Side chain by side chain: designing a minibinder for an addiction module antidote protein

The target is an addiction module antidote protein from Campylobacterales.

Target sequence: MKEEFTKFNLEDYLITDELRKEYLNQVLADGDIEEFKRALFYIAKSKGIENVAKKANLNRESFYKMFKENSKPRFESIFKVVNALDIKLVYA

Starting minibinder: MSLEEIYEEVVRRVERRAKRGPLSEELRRALRNFLEALQSGDKEAMKRAFEELYRAATIWADEKGIDPFFLIKTILRAILRVLEEAAAQ

All structures here are computed, so every effect on binding is a prediction and not a measurement.

The first variant makes two substitutions in the binder, M46→L and R77→H. M46 only grazes target Y13, while R77 lies against target Y23, Q26 and V27 and forms salt bridges with D30 and E35. The pair is predicted to be tolerated. L46 still grazes Y13, and H77 keeps Y23 and Q26 but loses V27 and both bridges, suggesting that those bridges are dispensable here. With nothing gained, the starting sequence remains the working design.

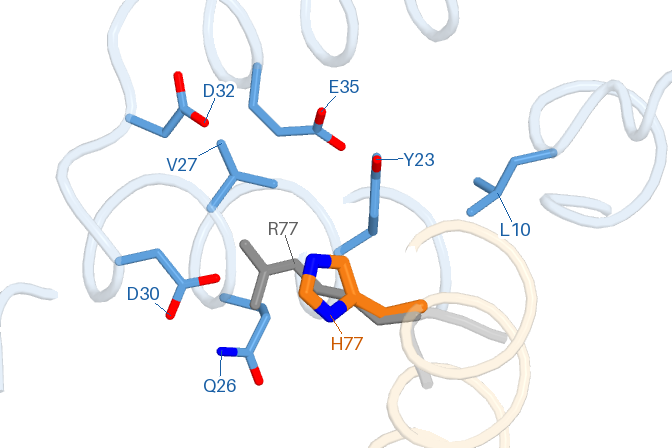
R77→H beside target Y23, Q26, V27, D30 and E35, with the old side chain in gray, the new one in orange and target residues in blue. Dashes in these pictures mark polar contacts in a single prediction; the text goes by what most predictions agree on, which may be fewer bonds.

Next come Y54→Q and L76→I. Binder Y54 rests on target I15, and binder L76 on target L10 and Y13. Together they are predicted to be damaging, and the binder no longer has a reliable modeled position. Glutamine removes an aromatic surface and isoleucine branches closer to the backbone, so either might disturb the hydrophobic fit.

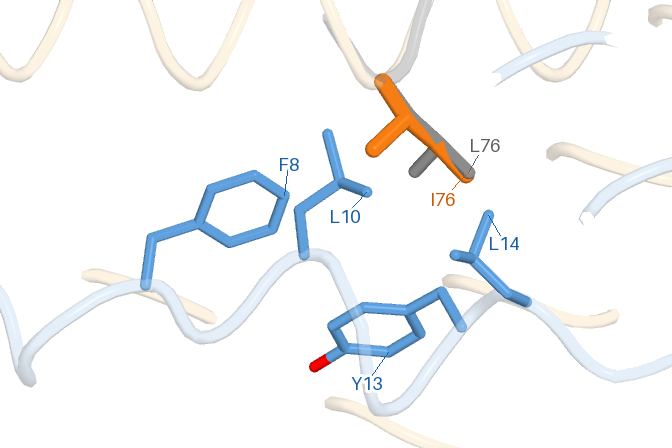
L76→I near target F8, L10, Y13 and L14, overlaid on the working design's pose.

Y54→F revisits the ring that touches target I15, alongside A86→G at an alanine that brushes target K2. This time the changes are predicted to be tolerated, though they are not kept. F54 preserves the I15 contact, so the tyrosine hydroxyl seems unnecessary, and G86 gives up only a marginal contact.

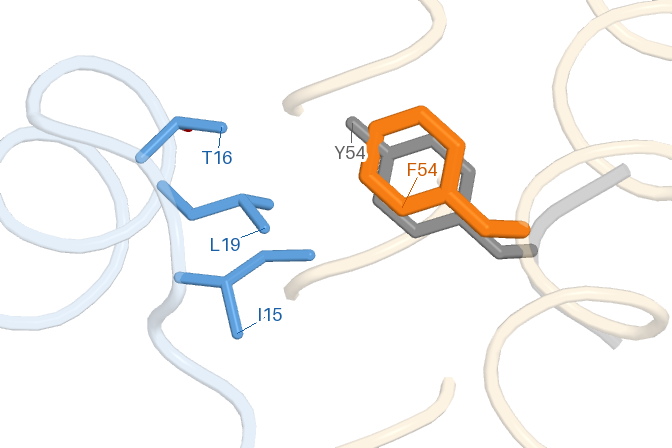
Y54→F with target I15, T16 and L19.

R81→P replaces an arginine in the binder's fourth helix that forms salt bridges with target D32 and E35. The substitution is predicted to be damaging, leaving the placement uncertain. Proline removes the charge and cannot donate a helical backbone hydrogen bond, and either could be responsible.

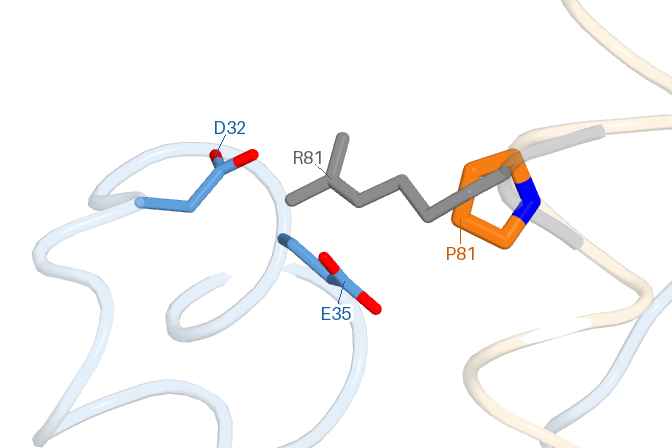
R81→P near target D32 and E35, overlaid on the working design's pose.

In the first helix, I6→V shortens a side chain that leans on target F5. It is predicted to be tolerated, and the working design stays as it is. V6 hardly reaches F5, and binder L38 loses its contact with that ring too, so some loosening here appears to cost little.

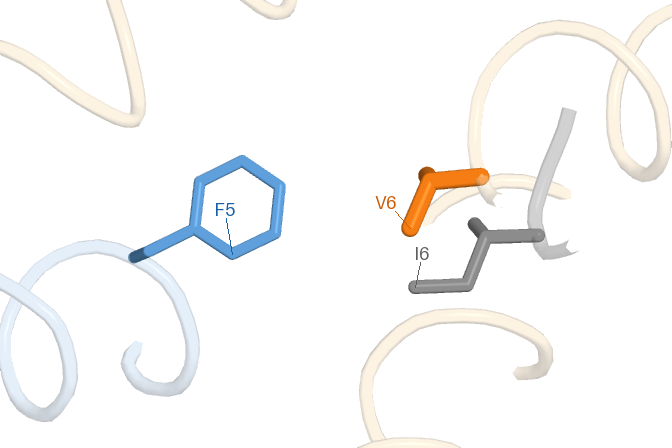
I6→V beside target F5.

Another variant combines M1→Y, at a terminal residue that skims target K2, with F50→Y, at a third-helix ring set against target Y13. The combination is predicted to be damaging and yields no dependable complex. A hydroxyl may be unwelcome in the packing around Y13, but the terminal change cannot be ruled out.

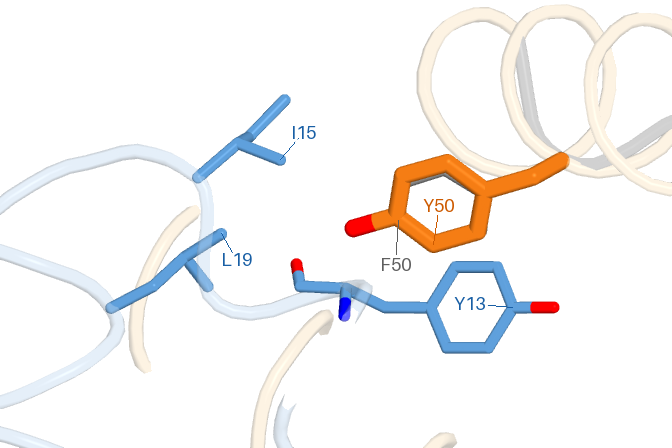
F50→Y near target Y13, I15 and L19, overlaid on the working design's pose.

F50→K alters the same partner of target Y13, now with R77→Y at the arginine that spans target Y23, Q26 and V27 and pairs with D30 and E35. These are predicted to be damaging, with no clear binding position. Since histidine was accepted at 77 without the bridges, a charge at hydrophobic position 50 is a plausible cause, although tyrosine's bulk could also matter.

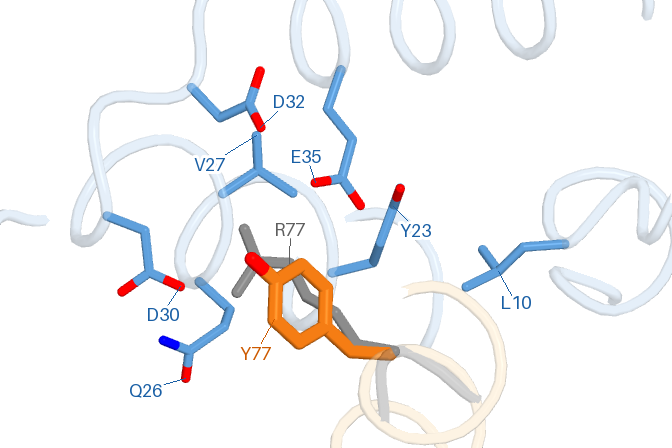
R77→Y near target Y23, Q26, V27, D30 and E35, overlaid on the working design's pose.

Binder K73 stretches along target E22, Y23 and Q26 and hydrogen bonds to Q26. K73→R, which preserves the charge, is predicted to be damaging. The modeled arrangement becomes unreliable, perhaps because the broad, polar guanidinium group fits this site poorly.

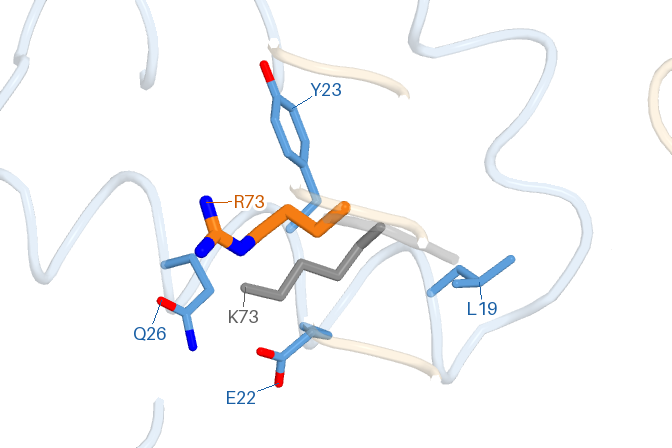
K73→R with target L19, E22, Y23 and Q26.

S2→T changes a binder residue with no consistent target contact, and R81→Q changes the partner of target D32 and E35. This variant is predicted to be damaging, and its docking is uncertain. Glutamine suits a helix, which makes the missing charge a suspect, though the two substitutions are not separated.

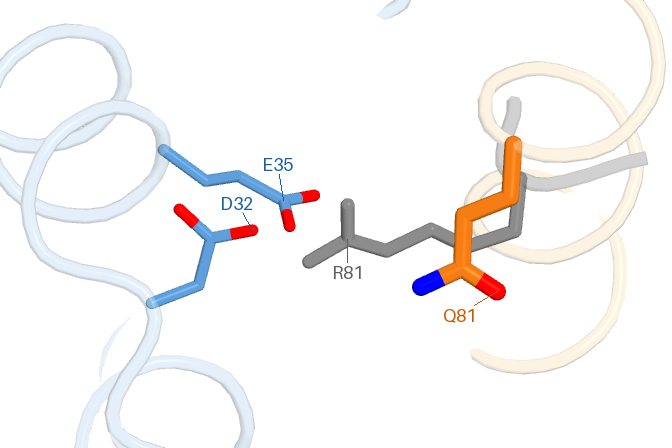
R81→Q with target D32 and E35.

R81→N alters that same bridging arginine on its own. It too is predicted to be damaging, without a convincing placement. Proline, glutamine and asparagine all lack arginine's charge and reach, so the simplest inference is that the binder relies on meeting the target's acidic residues from this position.

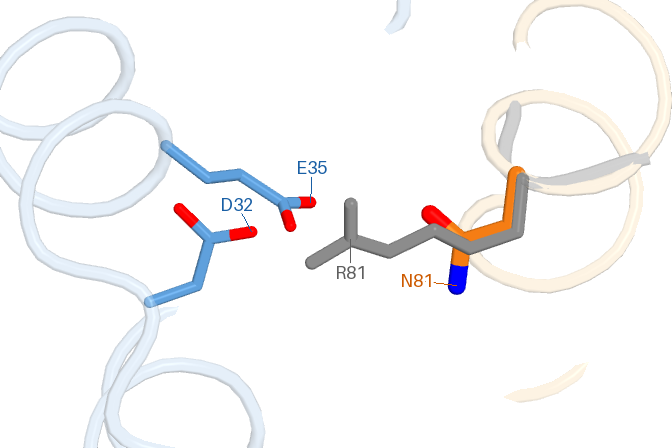
R81→N near target D32 and E35, overlaid on the working design's pose.

F69→W enlarges a ring that sits on target E18 and L19, while A87→D puts a charge where alanine lightly touches target K2. The two are predicted to be damaging, and the binder finds no settled position. Tryptophan may be too large, or aspartate may weaken the end of the helix.

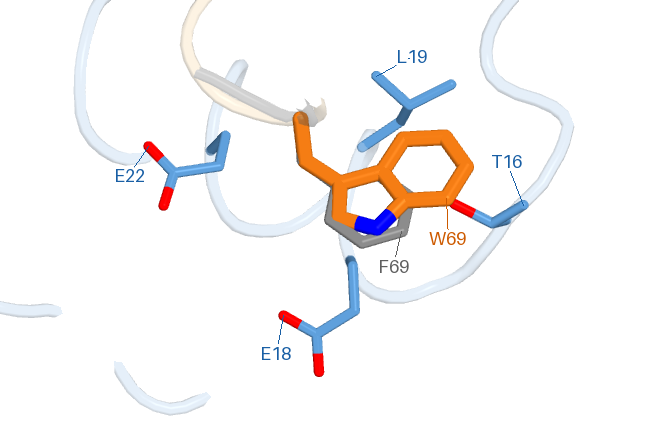
F69→W near target T16, E18, L19 and E22, overlaid on the working design's pose.

In the second helix, L35→V trims a residue at the fringe of target F5. The change is predicted to be tolerated but is not adopted. V35 remains a glancing contact and binder L3 slips off F5, again suggesting some slack around that ring.

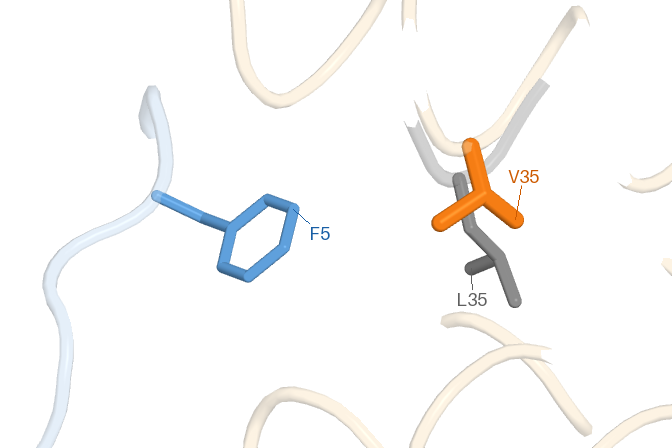
L35→V beside target F5.

Binder L3 contacts target F5, and binder I79 contacts target F8. Making L3→P and I79→Y together is predicted to be damaging, with no trustworthy complex. Proline could alter the start of the first helix, and tyrosine could crowd F8.

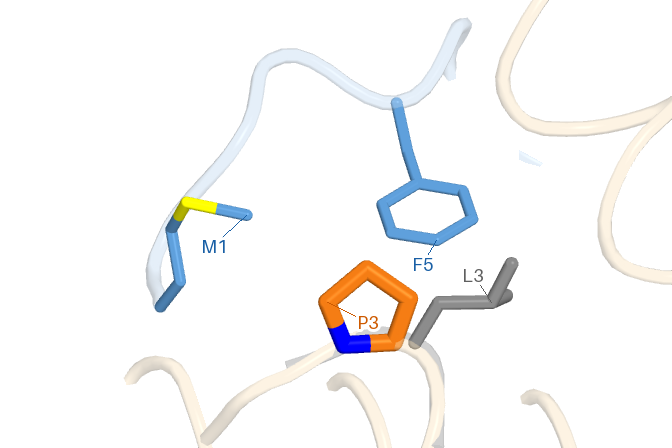
L3→P near target M1 and F5, overlaid on the working design's pose.

E5→Y swaps a first-helix glutamate that has no regular contact with the target. It is predicted to be tolerated. The tyrosine finds no lasting partner either, which probably explains the lack of effect, and the starting sequence is still the working design.

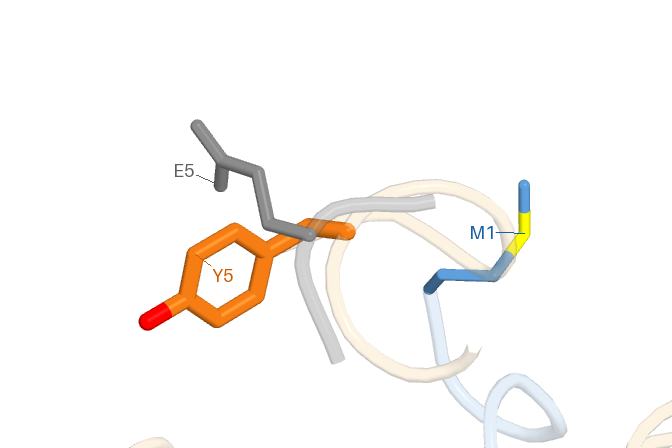
E5→Y with target M1.

S2→L, at a residue with no consistent target contact, is paired with L38→K, at a second-helix leucine lying against target F5 and F8. The variant is predicted to be advantageous and becomes the working design. K38 keeps both ring contacts and adds hydrogen bonds to the backbone of target E4, F5 and K7. Elsewhere, binder L76 gains target F8 and binder A87 gains target T6. Lysine seems well suited here, with a hydrocarbon stem for the rings and an amino tip for backbone carbonyls. L2 makes no steady contact, but its share of the gain is not isolated.

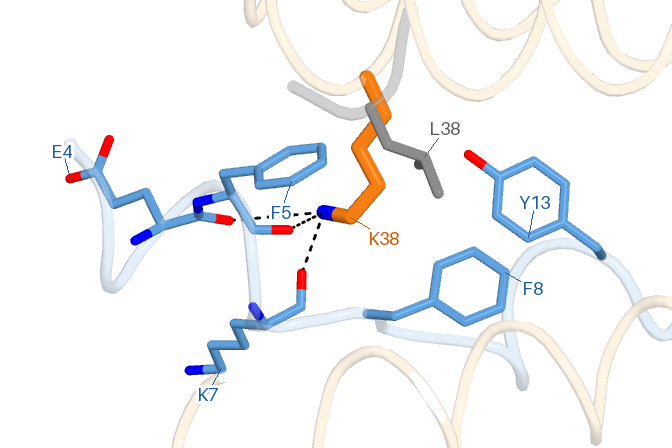
L38→K with target E4, F5, K7, F8 and Y13.

On this new background, L35→F and F70→L change residues that only skim target F5 and E22, respectively. The pair is predicted to be severely damaging, and the binder loses its well-defined placement. Such light contacts do not explain so large an effect, and the variant is dropped.

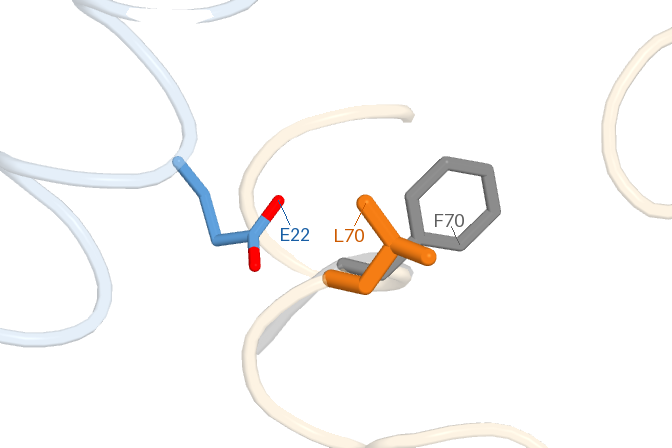
F70→L near target E22, overlaid on the working design's pose.

K73→I replaces the lysine that runs along target E22, Y23 and Q26, hydrogen bonding to Q26. This substitution is predicted to be strongly advantageous and joins the working design. I73 keeps those three neighbors and adds target L19. Binder F69 now meets target E22, and binder F70 settles against target Q26 with a hydrogen bond involving the backbone, while K38 loses its bond to target E4. Given the result with arginine, the site probably prefers a compact hydrophobic side chain that lets the fourth helix seat snugly.

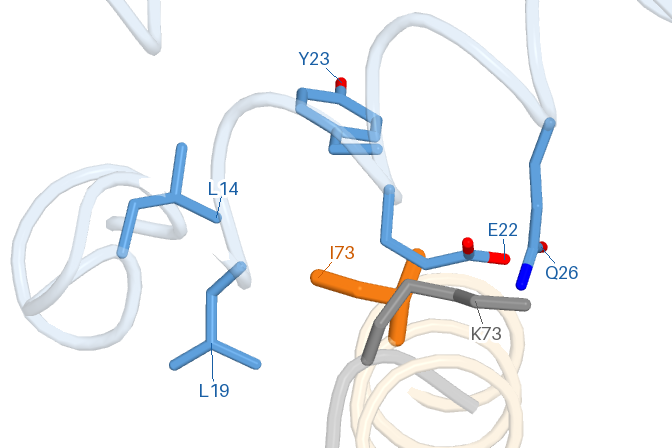
K73→I with target L14, L19, E22, Y23 and Q26.

L83→M changes a fourth-helix leucine nestled against target F5, T6 and F8. Methionine is predicted to be tolerated. It keeps all three contacts, as might be expected from a flexible hydrophobic residue of similar size, although binder A87 loses target T6. Leucine is retained.

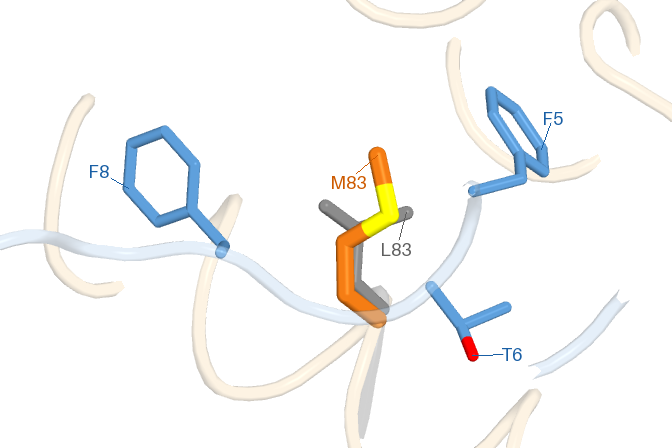
L83→M with target F5, T6 and F8.

The best design carries S2→L, L38→K and K73→I. It is predicted to bind far better than the starting design, and its modeled interface is confident.

Final sequence: MLLEEIYEEVVRRVERRAKRGPLSEELRRALRNFLEAKQSGDKEAMKRAFEELYRAATIWADEKGIDPFFLIITILRAILRVLEEAAAQ

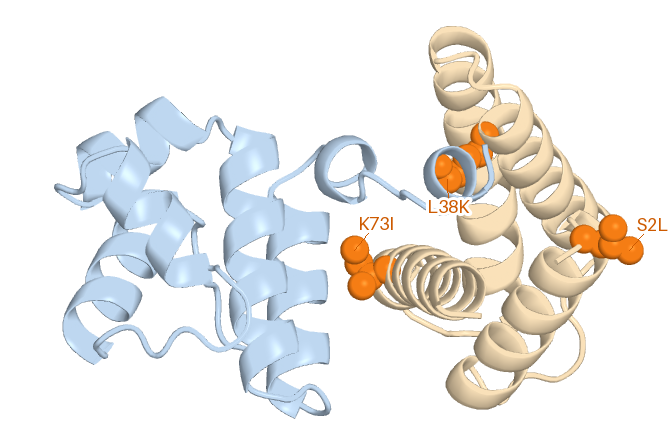
The final complex, with the target in pale blue, the binder in pale orange and the side chains that differ from the start as orange spheres.

For this target, the predictions favor a largely hydrophobic face centered on the binder's fourth helix. Binder L76, I79, L80 and L83, with F34 and F50 from neighboring helices, cover the patch formed by target F5, F8, L10 and Y13. Binder F69, I72 and I73 gather around target L19, and position 73 gives the clearest lesson: a compact nonpolar side chain is favored over lysine or arginine, even with acidic target E22 nearby.

The favored polar contacts are specific ones. Lysine at binder position 38, tested only alongside L2, can both lie against target F5 and F8 and bond to the target's backbone. Arginine is worth keeping at 81, where it still pairs with target E35 in the final design, whereas the salt bridges from 77 appear more expendable. Modest changes at binder positions 5, 6, 35 and 83 make little predicted difference when made singly.

The predictions argue against short or neutral replacements at 81 and against arginine at 73. They also suggest caution with polar groups at 50 and larger rings at 35, 69 or 79, although each of those was tried only in combination with another substitution.